A tryptophan, flanked by serine and glycine on a β-strand, was the landmark of the binding site on the phage ABA sandwich domain-containing protein of Sinorhizobium terangae. An 87-residue minibinder was modelled against this site and mutated in steps, each made on the best design so far, called the baseline. All structures and binding effects described here were computed, not measured.

Target sequence: MSIDVLINELKGLKEGDRGVDRKIARQLGWKRHVENRGTNQNGQPIEKVKWIGAEDGKLPLFTDSLDAAFGLVRIVTGFRLGGVSWGNGEFRAVIGEGLYCTGATPAIALCIAAMTAKRGEDQDEE

Starting binder sequence: MSEAERFIEEALNELKDDLEESDGEAEAVLFGLEGIALLVLNNPNSTHIFFMDGETAERLLKAIAREFNVRYAVVIDEKGEKTIFER

Computed backbone of the complex, before any changes:
Amino acid sequence: MSIDVLINELKGLKEGDRGVDRKIARQLGWKRHVENRGTNQNGQPIEKVKWIGAEDGKLPLFTDSLDAAFGLVRIVTGFRLGGVSWGNGEFRAVIGEGLYCTGATPAIALCIAAMTAKRGEDQDEE
Amino acid sequence: MSEAERFIEEALNELKDDLEESDGEAEAVLFGLEGIALLVLNNPNSTHIFFMDGETAERLLKAIAREFNVRYAVVIDEKGEKTIFER
Repeated sequence: MSIDVLINELKGLKEGDRGVDRKIARQLGWKRHVENRGTNQNGQPIEKVKWIGAEDGKLPLFTDSLDAAFGLVRIVTGFRLGGVSWGNGEFRAVIGEGLYCTGATPAIALCIAAMTAKRGEDQDEE
Repeated sequence: MSEAERFIEEALNELKDDLEESDGEAEAVLFGLEGIALLVLNNPNSTHIFFMDGETAERLLKAIAREFNVRYAVVIDEKGEKTIFER
């Protein structure tokens, strides 16, 4: 999936979305892995999902949690100059020399800014 | 003009209307953390959080305190609180 498609999808969100969180993780190069941990005492399989690349193996709530969205900014940019704001009916974010991005929530705005910054960095390094 | 100077200028432009509308009630707090600074600006109608290196963050805080009528501007780090401006 192209990063442009993901950015457009983020701009269309009205609230956090776990499907979009997975797509962000794939843009980071993380891999979803299902471990079979045996069976419980009822004979049912015990399965654990791990995201290879994530610090604790868990998929952060990038689009639903401001803390997770800040974590995304750190991963993508190393906390290059930026900001996020809310009030006056708007949620906006900016990273470095990028344009101010508007999103449905502060977390979504930060995700848009982070993916936009990643797109620019990927293009410069080709 | 450096990237930091350009960012500060753009940030001041974004803040101008909110800070002028705050009628002197805006609060600016710079939290100095290891490797990064967070500048939190609370206005009656909006909140802004900036993240950057500590030197740039302190320059922005001082520019806000110099250019606008804020209630106070302070730096908080592991060594304590330092007031830059207090009305």

The binder's third strand paired with the target strand bearing that tryptophan, W86, while its first helix lay across the target's L81, V94 and Y100. Below, residues numbered 70 or higher are all the target's, and lower numbers are the binder's.

## Step 1: F7W/S46F/F51Y

The predicted effect of F7W/S46F/F51Y on binding was strongly negative. Binder F7 had rested on the target's L81, G82 and V94, S46 had grazed W86 and G87, and F51 had occupied a hydrophobic pocket lined by F70, V73 and F79. The variant could not be placed reliably. Crowding or a buried tyrosine hydroxyl may have been responsible, but no single mutation could be blamed.

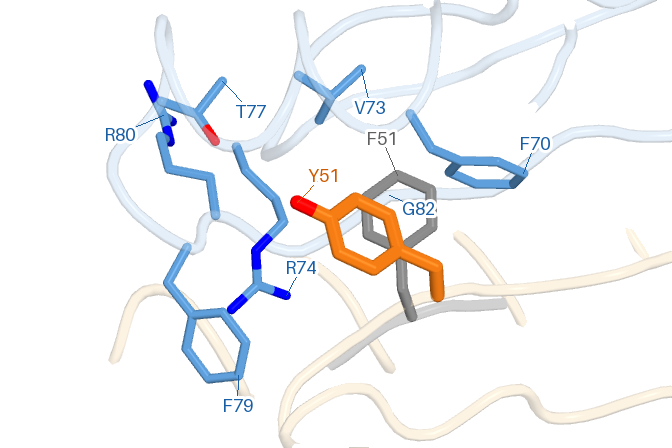
F51Y is shown near target F70, V73 and F79, with the old side chain gray, the new one orange and target residues blue. Here and below, any dashes link polar atoms that lie close in one sampled model; only those that persist from model to model count as bonds in the text.

## Step 2: E3D/F7Q

Once E3D/F7Q was made, the binder was expected to grip the target far more loosely than the baseline did. In the first helix, E3 had formed a salt bridge with target R80, and F7 had covered a nonpolar patch. No dependable binding mode emerged, plausibly because aspartate had less reach and glutamine was too polar for the patch.

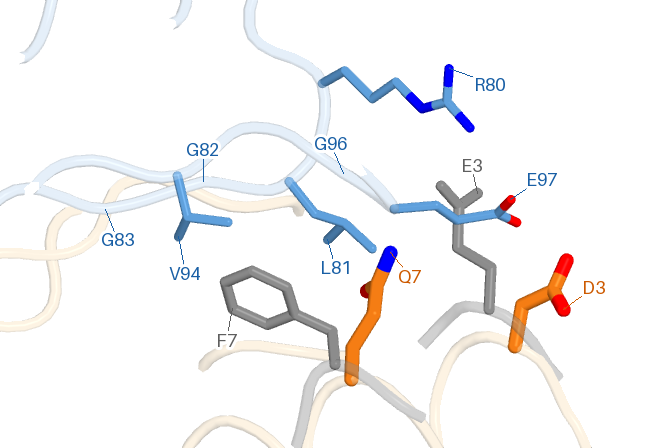
E3D/F7Q is overlaid on the earlier design's pose, near target R80, L81, V94 and E97.

## Step 3: F51W

According to the prediction, F51W made the binder much better at holding the target. The tryptophan, on the third strand, kept the phenylalanine's pocket contacts and its backbone hydrogen bond with target G82. It also reached L81, V84 and L110 and formed a hydrogen bond to the R80 backbone, although binder T56 lost touch with L81. The larger indole probably filled the pocket more completely, helped by the absence of side chains at G82 and G83. This variant became the baseline.

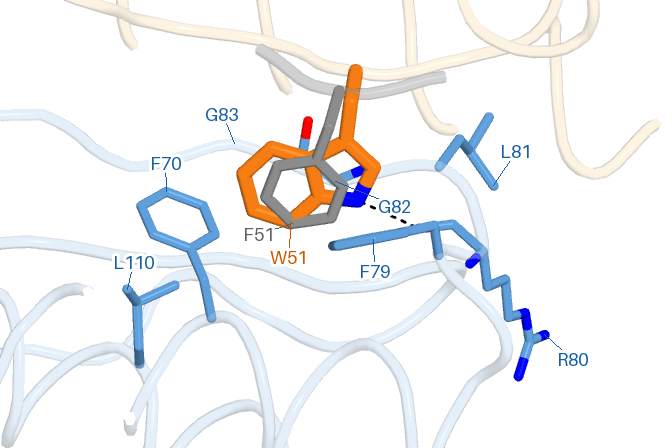
F51W is shown among target F70, F79, R80, L81 and L110.

## Step 4: I49Y/F50D

After I49Y/F50D, the predicted affinity was far lower. On the pairing strand, I49 had leaned against target W86 and F50 had lain over G83. The variant had no trustworthy pose to inspect, but a bulky tyrosine or a charge beside the paired backbones could have disturbed the joining of the strands.

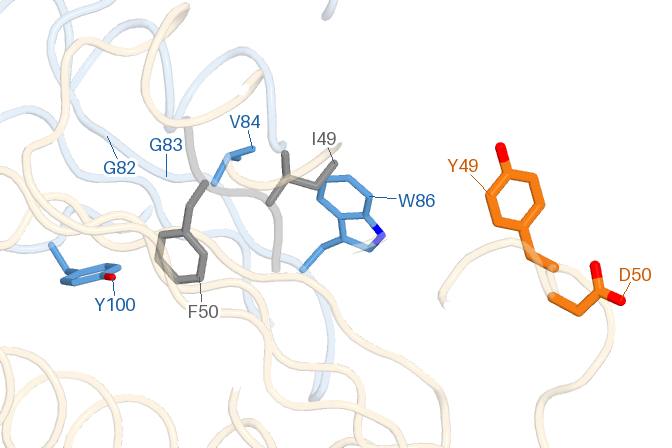
I49Y/F50D is overlaid on the earlier design's pose, near target G83, V84 and W86.

## Step 5: A11V/I49V

With A11V/I49V in the binder, predicted binding went up. In the first helix, A11 had only brushed target Y100, whereas valine sat against it. V49 preserved the contact with W86 and the backbone bond to V84. Binder E10 also settled against L99 and Y100 and hydrogen-bonded to the Y100 backbone, while W51 lost contact with V84. Better seating of the helix was a likely explanation, though neither mutation was tested alone. Both were carried forward.

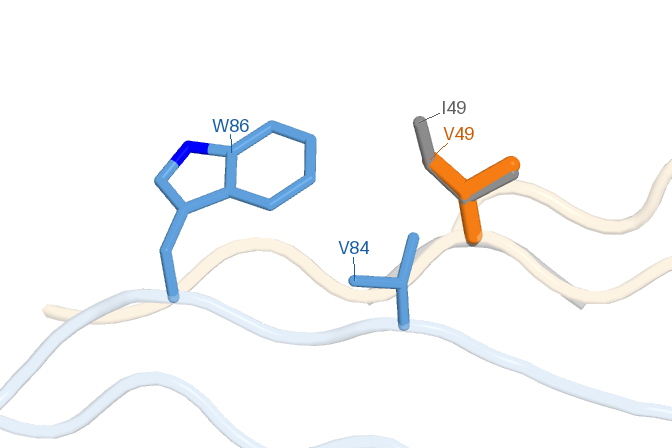
I49V is shown beside target V84 and W86.

## Step 6: E3Q

Modelled engagement of the target by the E3Q variant waned. Glutamine still touched the target's L81 and E97, and it removed the negative charge that had stood close to E97. It also gave up the salt bridge and packing with R80, which were apparently worth more than the relief from repulsion.

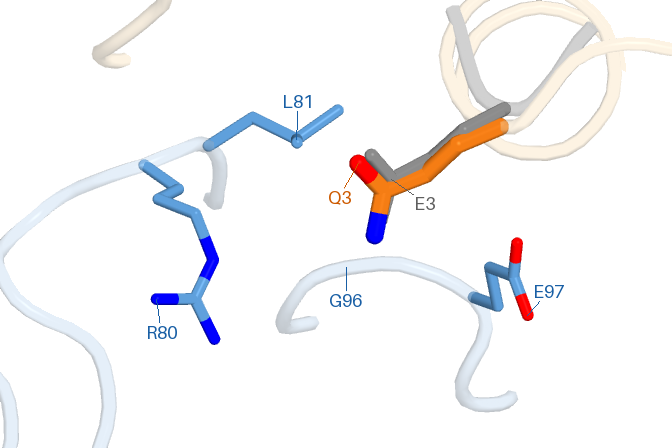
E3Q is shown with target R80, L81 and E97.

## Step 7: V49A/F50I

The computed effect of V49A/F50I on binding was negative. Alanine kept the backbone bond with target V84 but no longer reached W86, and isoleucine only skimmed G82 and G83. Binder F7 also parted from V94, M52 from L81 and D18 from R92, although E14 gained packing against R92. The paired backbones seemed to need support from their side chains.

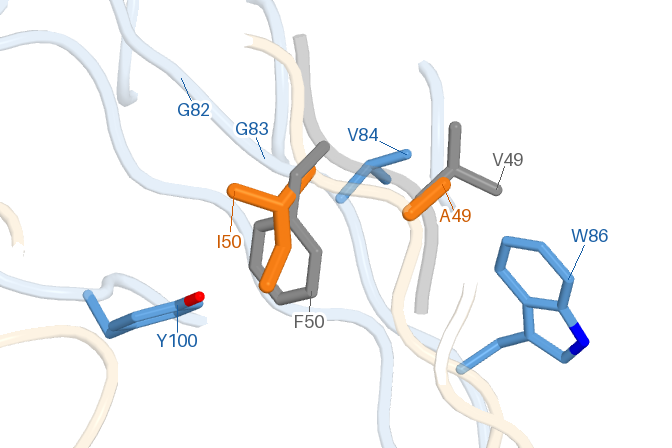
V49A/F50I is shown along target G82, G83, V84 and W86.

## Step 8: E10N/T47S

Once E10N/T47S was made, the binder's predicted grip was looser than the baseline's. The shorter N10 hydrogen-bonded to the backbone of target G98 instead of Y100 and lost L99, while binder F7 lost V94. On the third strand, S47 retained threonine's contacts with W86. The visible losses therefore lay along the helix, though a cost from serine could not be excluded.

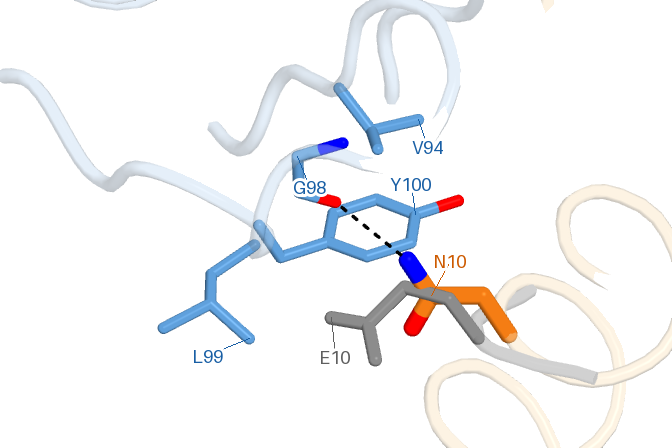
E10N is shown near target V94, G98, L99 and Y100.

## Step 9: I36R

According to the prediction, I36R left the binder about as good at holding the target as before. From the second strand, isoleucine had scarcely reached target F79. Arginine hydrogen-bonded to the F79 and R80 backbones and lay against R80, while binder M52 lost L81. The cost of desolvating and ordering a long, charged side chain may have cancelled the gains. The mutation was not kept.

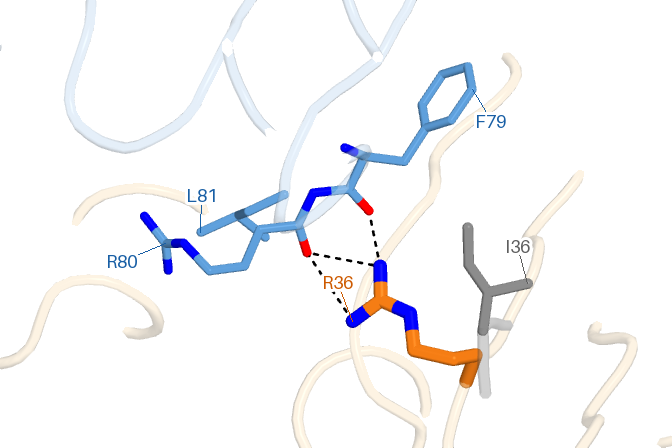
I36R is shown beside target F79, R80 and L81.

## Step 10: D18Q/M52Q

After D18Q/M52Q, the computed affinity was much lower. D18, in the first helix, had formed a salt bridge with target R92, and M52, on the third strand, had touched L81. The glutamines removed a charge at one site and added polarity at the other. With no credible complex, the contacts could not explain the size of the loss.

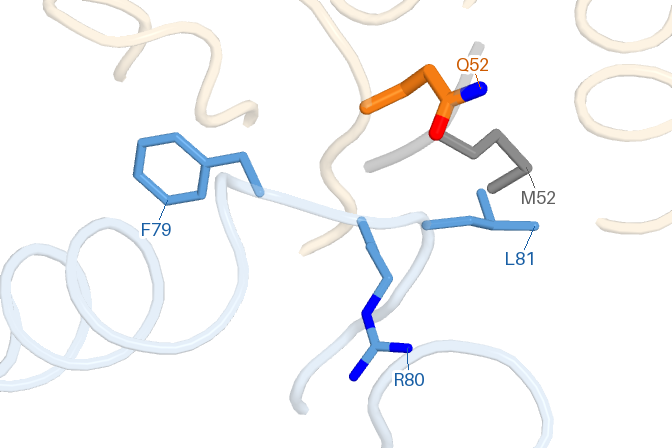
M52Q is shown near target F79, R80 and L81.

## Step 11: E14P/N45T/V49I

When E14P/N45T/V49I was introduced, predicted binding went down sharply. P14 still touched target Y100 but lacked glutamate's salt bridge to R92, and binder E10 lost its hold on L99 and Y100. In the loop before the pairing strand, T45 lost the backbone bond with N88. I49 made the same contacts as valine and had been tolerated earlier, so the likelier causes were the altered loop and the proline, a residue that tends to distort helices.

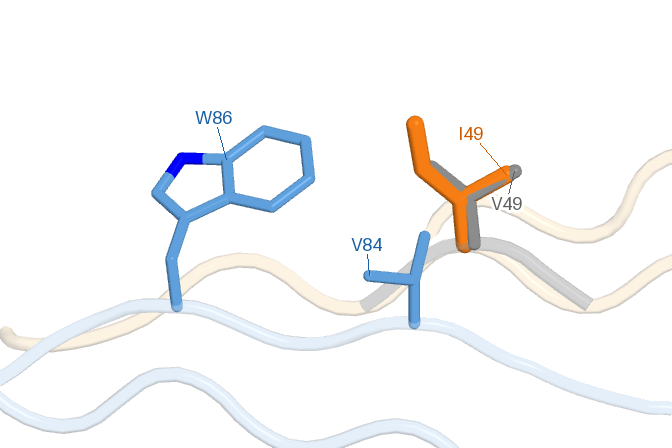
V49I is shown beside target V84 and W86.

## Step 12: R6L/E10A/I36F

Predicted engagement of the target by the R6L/E10A/I36F variant persisted essentially unchanged. In the first helix, L6 touched target E97 without arginine's salt bridge, and A10 kept only a faint contact with Y100. Meanwhile F36 lay more fully against F79 than isoleucine had. That nonpolar contact may have offset the losses along the helix. The baseline was retained.

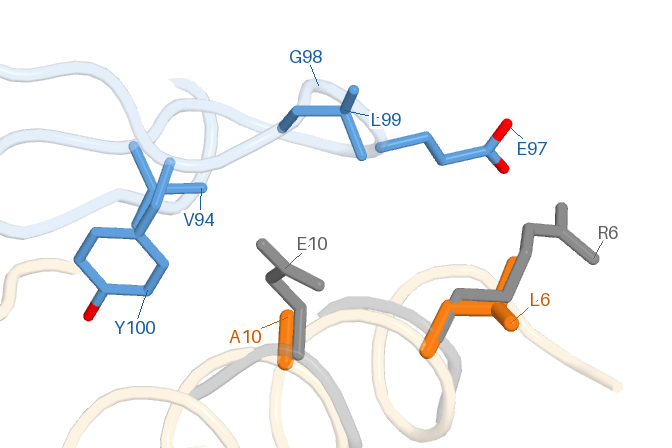
R6L/E10A is shown near target E97, L99 and Y100.

## Step 13: R6N

The predicted effect of R6N on binding was negative. Arginine had both lain against target E97 and paired with its charge, whereas the short, neutral asparagine hardly reached it. Leucine had at least preserved the packing in the previous step, so reach may have mattered here along with charge.

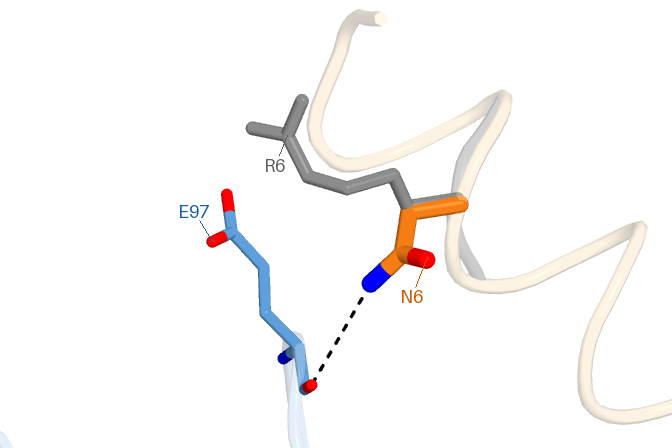
R6N is shown with target E97.

## Step 14: E14I/W51Q

Once E14I/W51Q was made, the binder was expected to grip far more loosely than the baseline, and its position on the target became uncertain. The mutations removed the carboxylate that had paired with target R92 and the indole that had sat among F70, V73 and F79. Glutamine was probably a poor match for that pocket, though its share of the loss was not isolated.

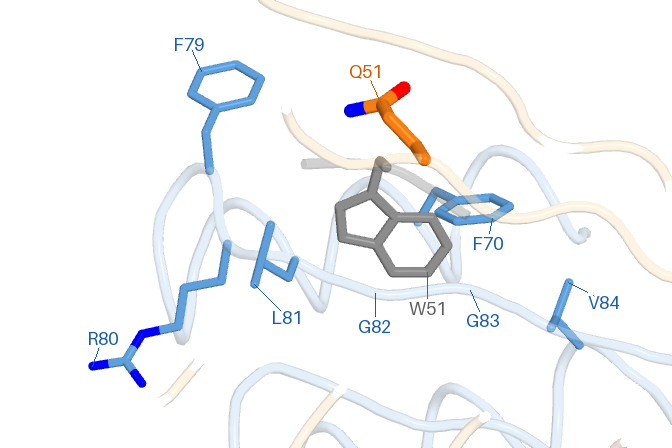
W51Q is shown among target F70, F79, L81 and G82.

## Step 15: F7T/E14S

According to the prediction, F7T/E14S made the binder much worse at holding the target. F7 had covered the target's L81, G82 and V94, while E14 had engaged R92 and Y100. No reliable arrangement was found with the smaller replacements, which suggested that the helix depended on one or both of these anchors.

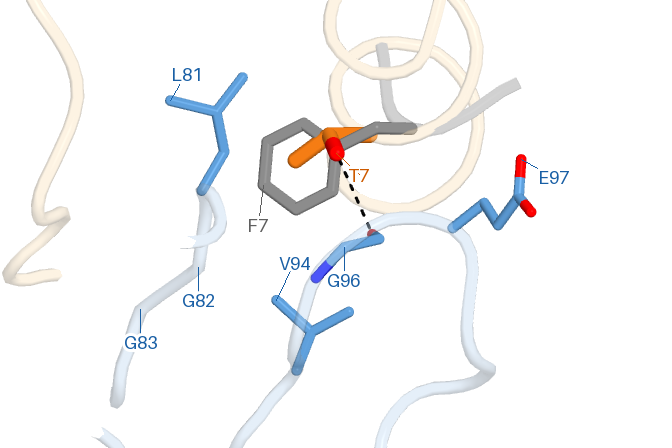
F7T is shown near target L81, G82 and V94.

## Step 16: I36R/N45G/M52A

After I36R/N45G/M52A, the predicted affinity was higher. R36 again bonded to the target's F79 and R80 backbones, G45 kept the backbone bond with N88, and A52 had only slight contact with R80 and L81. Binder S46 gained packing against G87, E14 against R92 and W51 against V84, the last two as with I36R alone. Because I36R alone had been neutral, the gain probably required one or both of its companions. Glycine may have eased the loop, or alanine may have made room near the arginine. All three mutations entered the baseline.

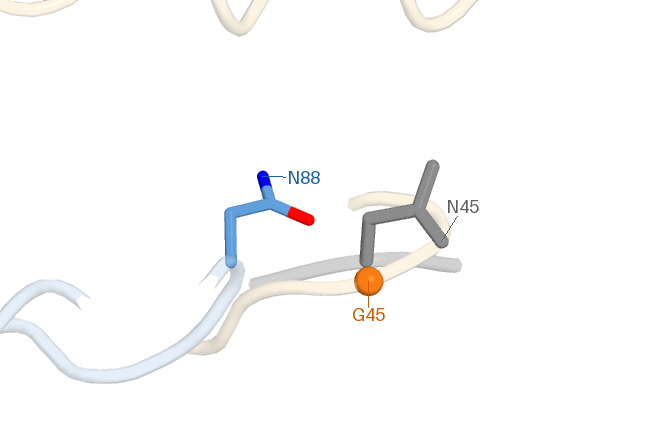
N45G is shown beside target N88.

## Step 17: A52V

With A52V in the binder, predicted binding went down. Valine restored the packing against target L81 that alanine had largely given up, so the contacts did not explain the decline. A branched side chain may have fitted awkwardly next to W51, and alanine was retained.

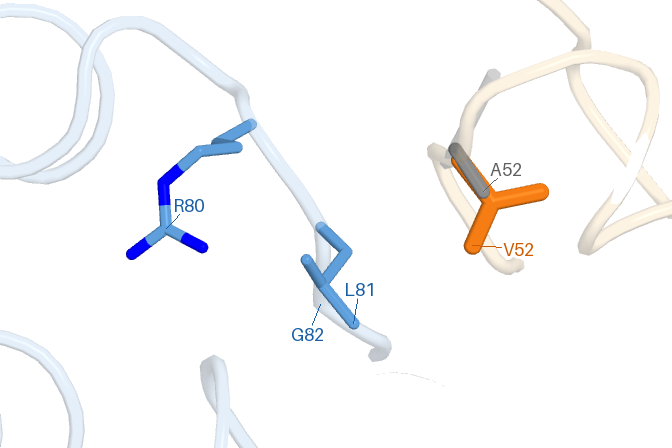
A52V is shown near target R80, L81 and G82.

## The resulting design

The best design was that of step 16. It carried A11V/I36R/N45G/I49V/F51W/M52A and was predicted to bind far better than the starting binder, with a confidently modelled interface.

Final binder sequence: MSEAERFIEEVLNELKDDLEESDGEAEAVLFGLEGRALLVLNNPGSTHVFWADGETAERLLKAIAREFNVRYAVVIDEKGEKTIFER

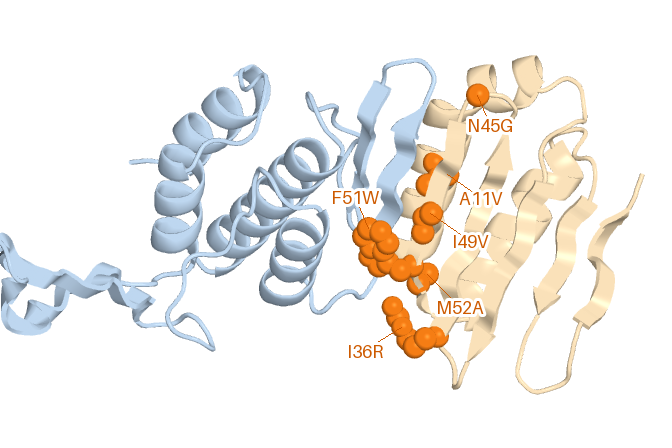
The whole final complex is shown with the target pale blue, the binder pale orange and the side chains that differ from the start as orange spheres.

The predictions favored a binder strand paired with the target from G82 to N88, through the backbones of binder positions 45, 47, 49 and 51. The clearest preference was for tryptophan at 51, in the pocket formed by the target's F70, V73 and F79. The best design also had valine at 49 against W86 and phenylalanine at 50 over G83. Arginine at 36, glycine at 45 and alanine at 52 were favored as a set.

Along the binder's helix, the predictions favored phenylalanine at 7 over the target's L81 and V94, with glutamate at 10 and valine at 11 against Y100, although these rested on combined mutations. They also favored complementary charges: glutamate at 3 for target R80, arginine at 6 for E97 and, less directly tested, acidic residues at 14 and 18 for R92.

The single mutations to avoid were glutamine at 3, asparagine at 6 and valine at 52. The largest predicted losses came from combinations that put polar residues in place of the aromatics at 7, 50 or 51, enlarged several interface residues at once, or removed an acidic partner of the target's R92.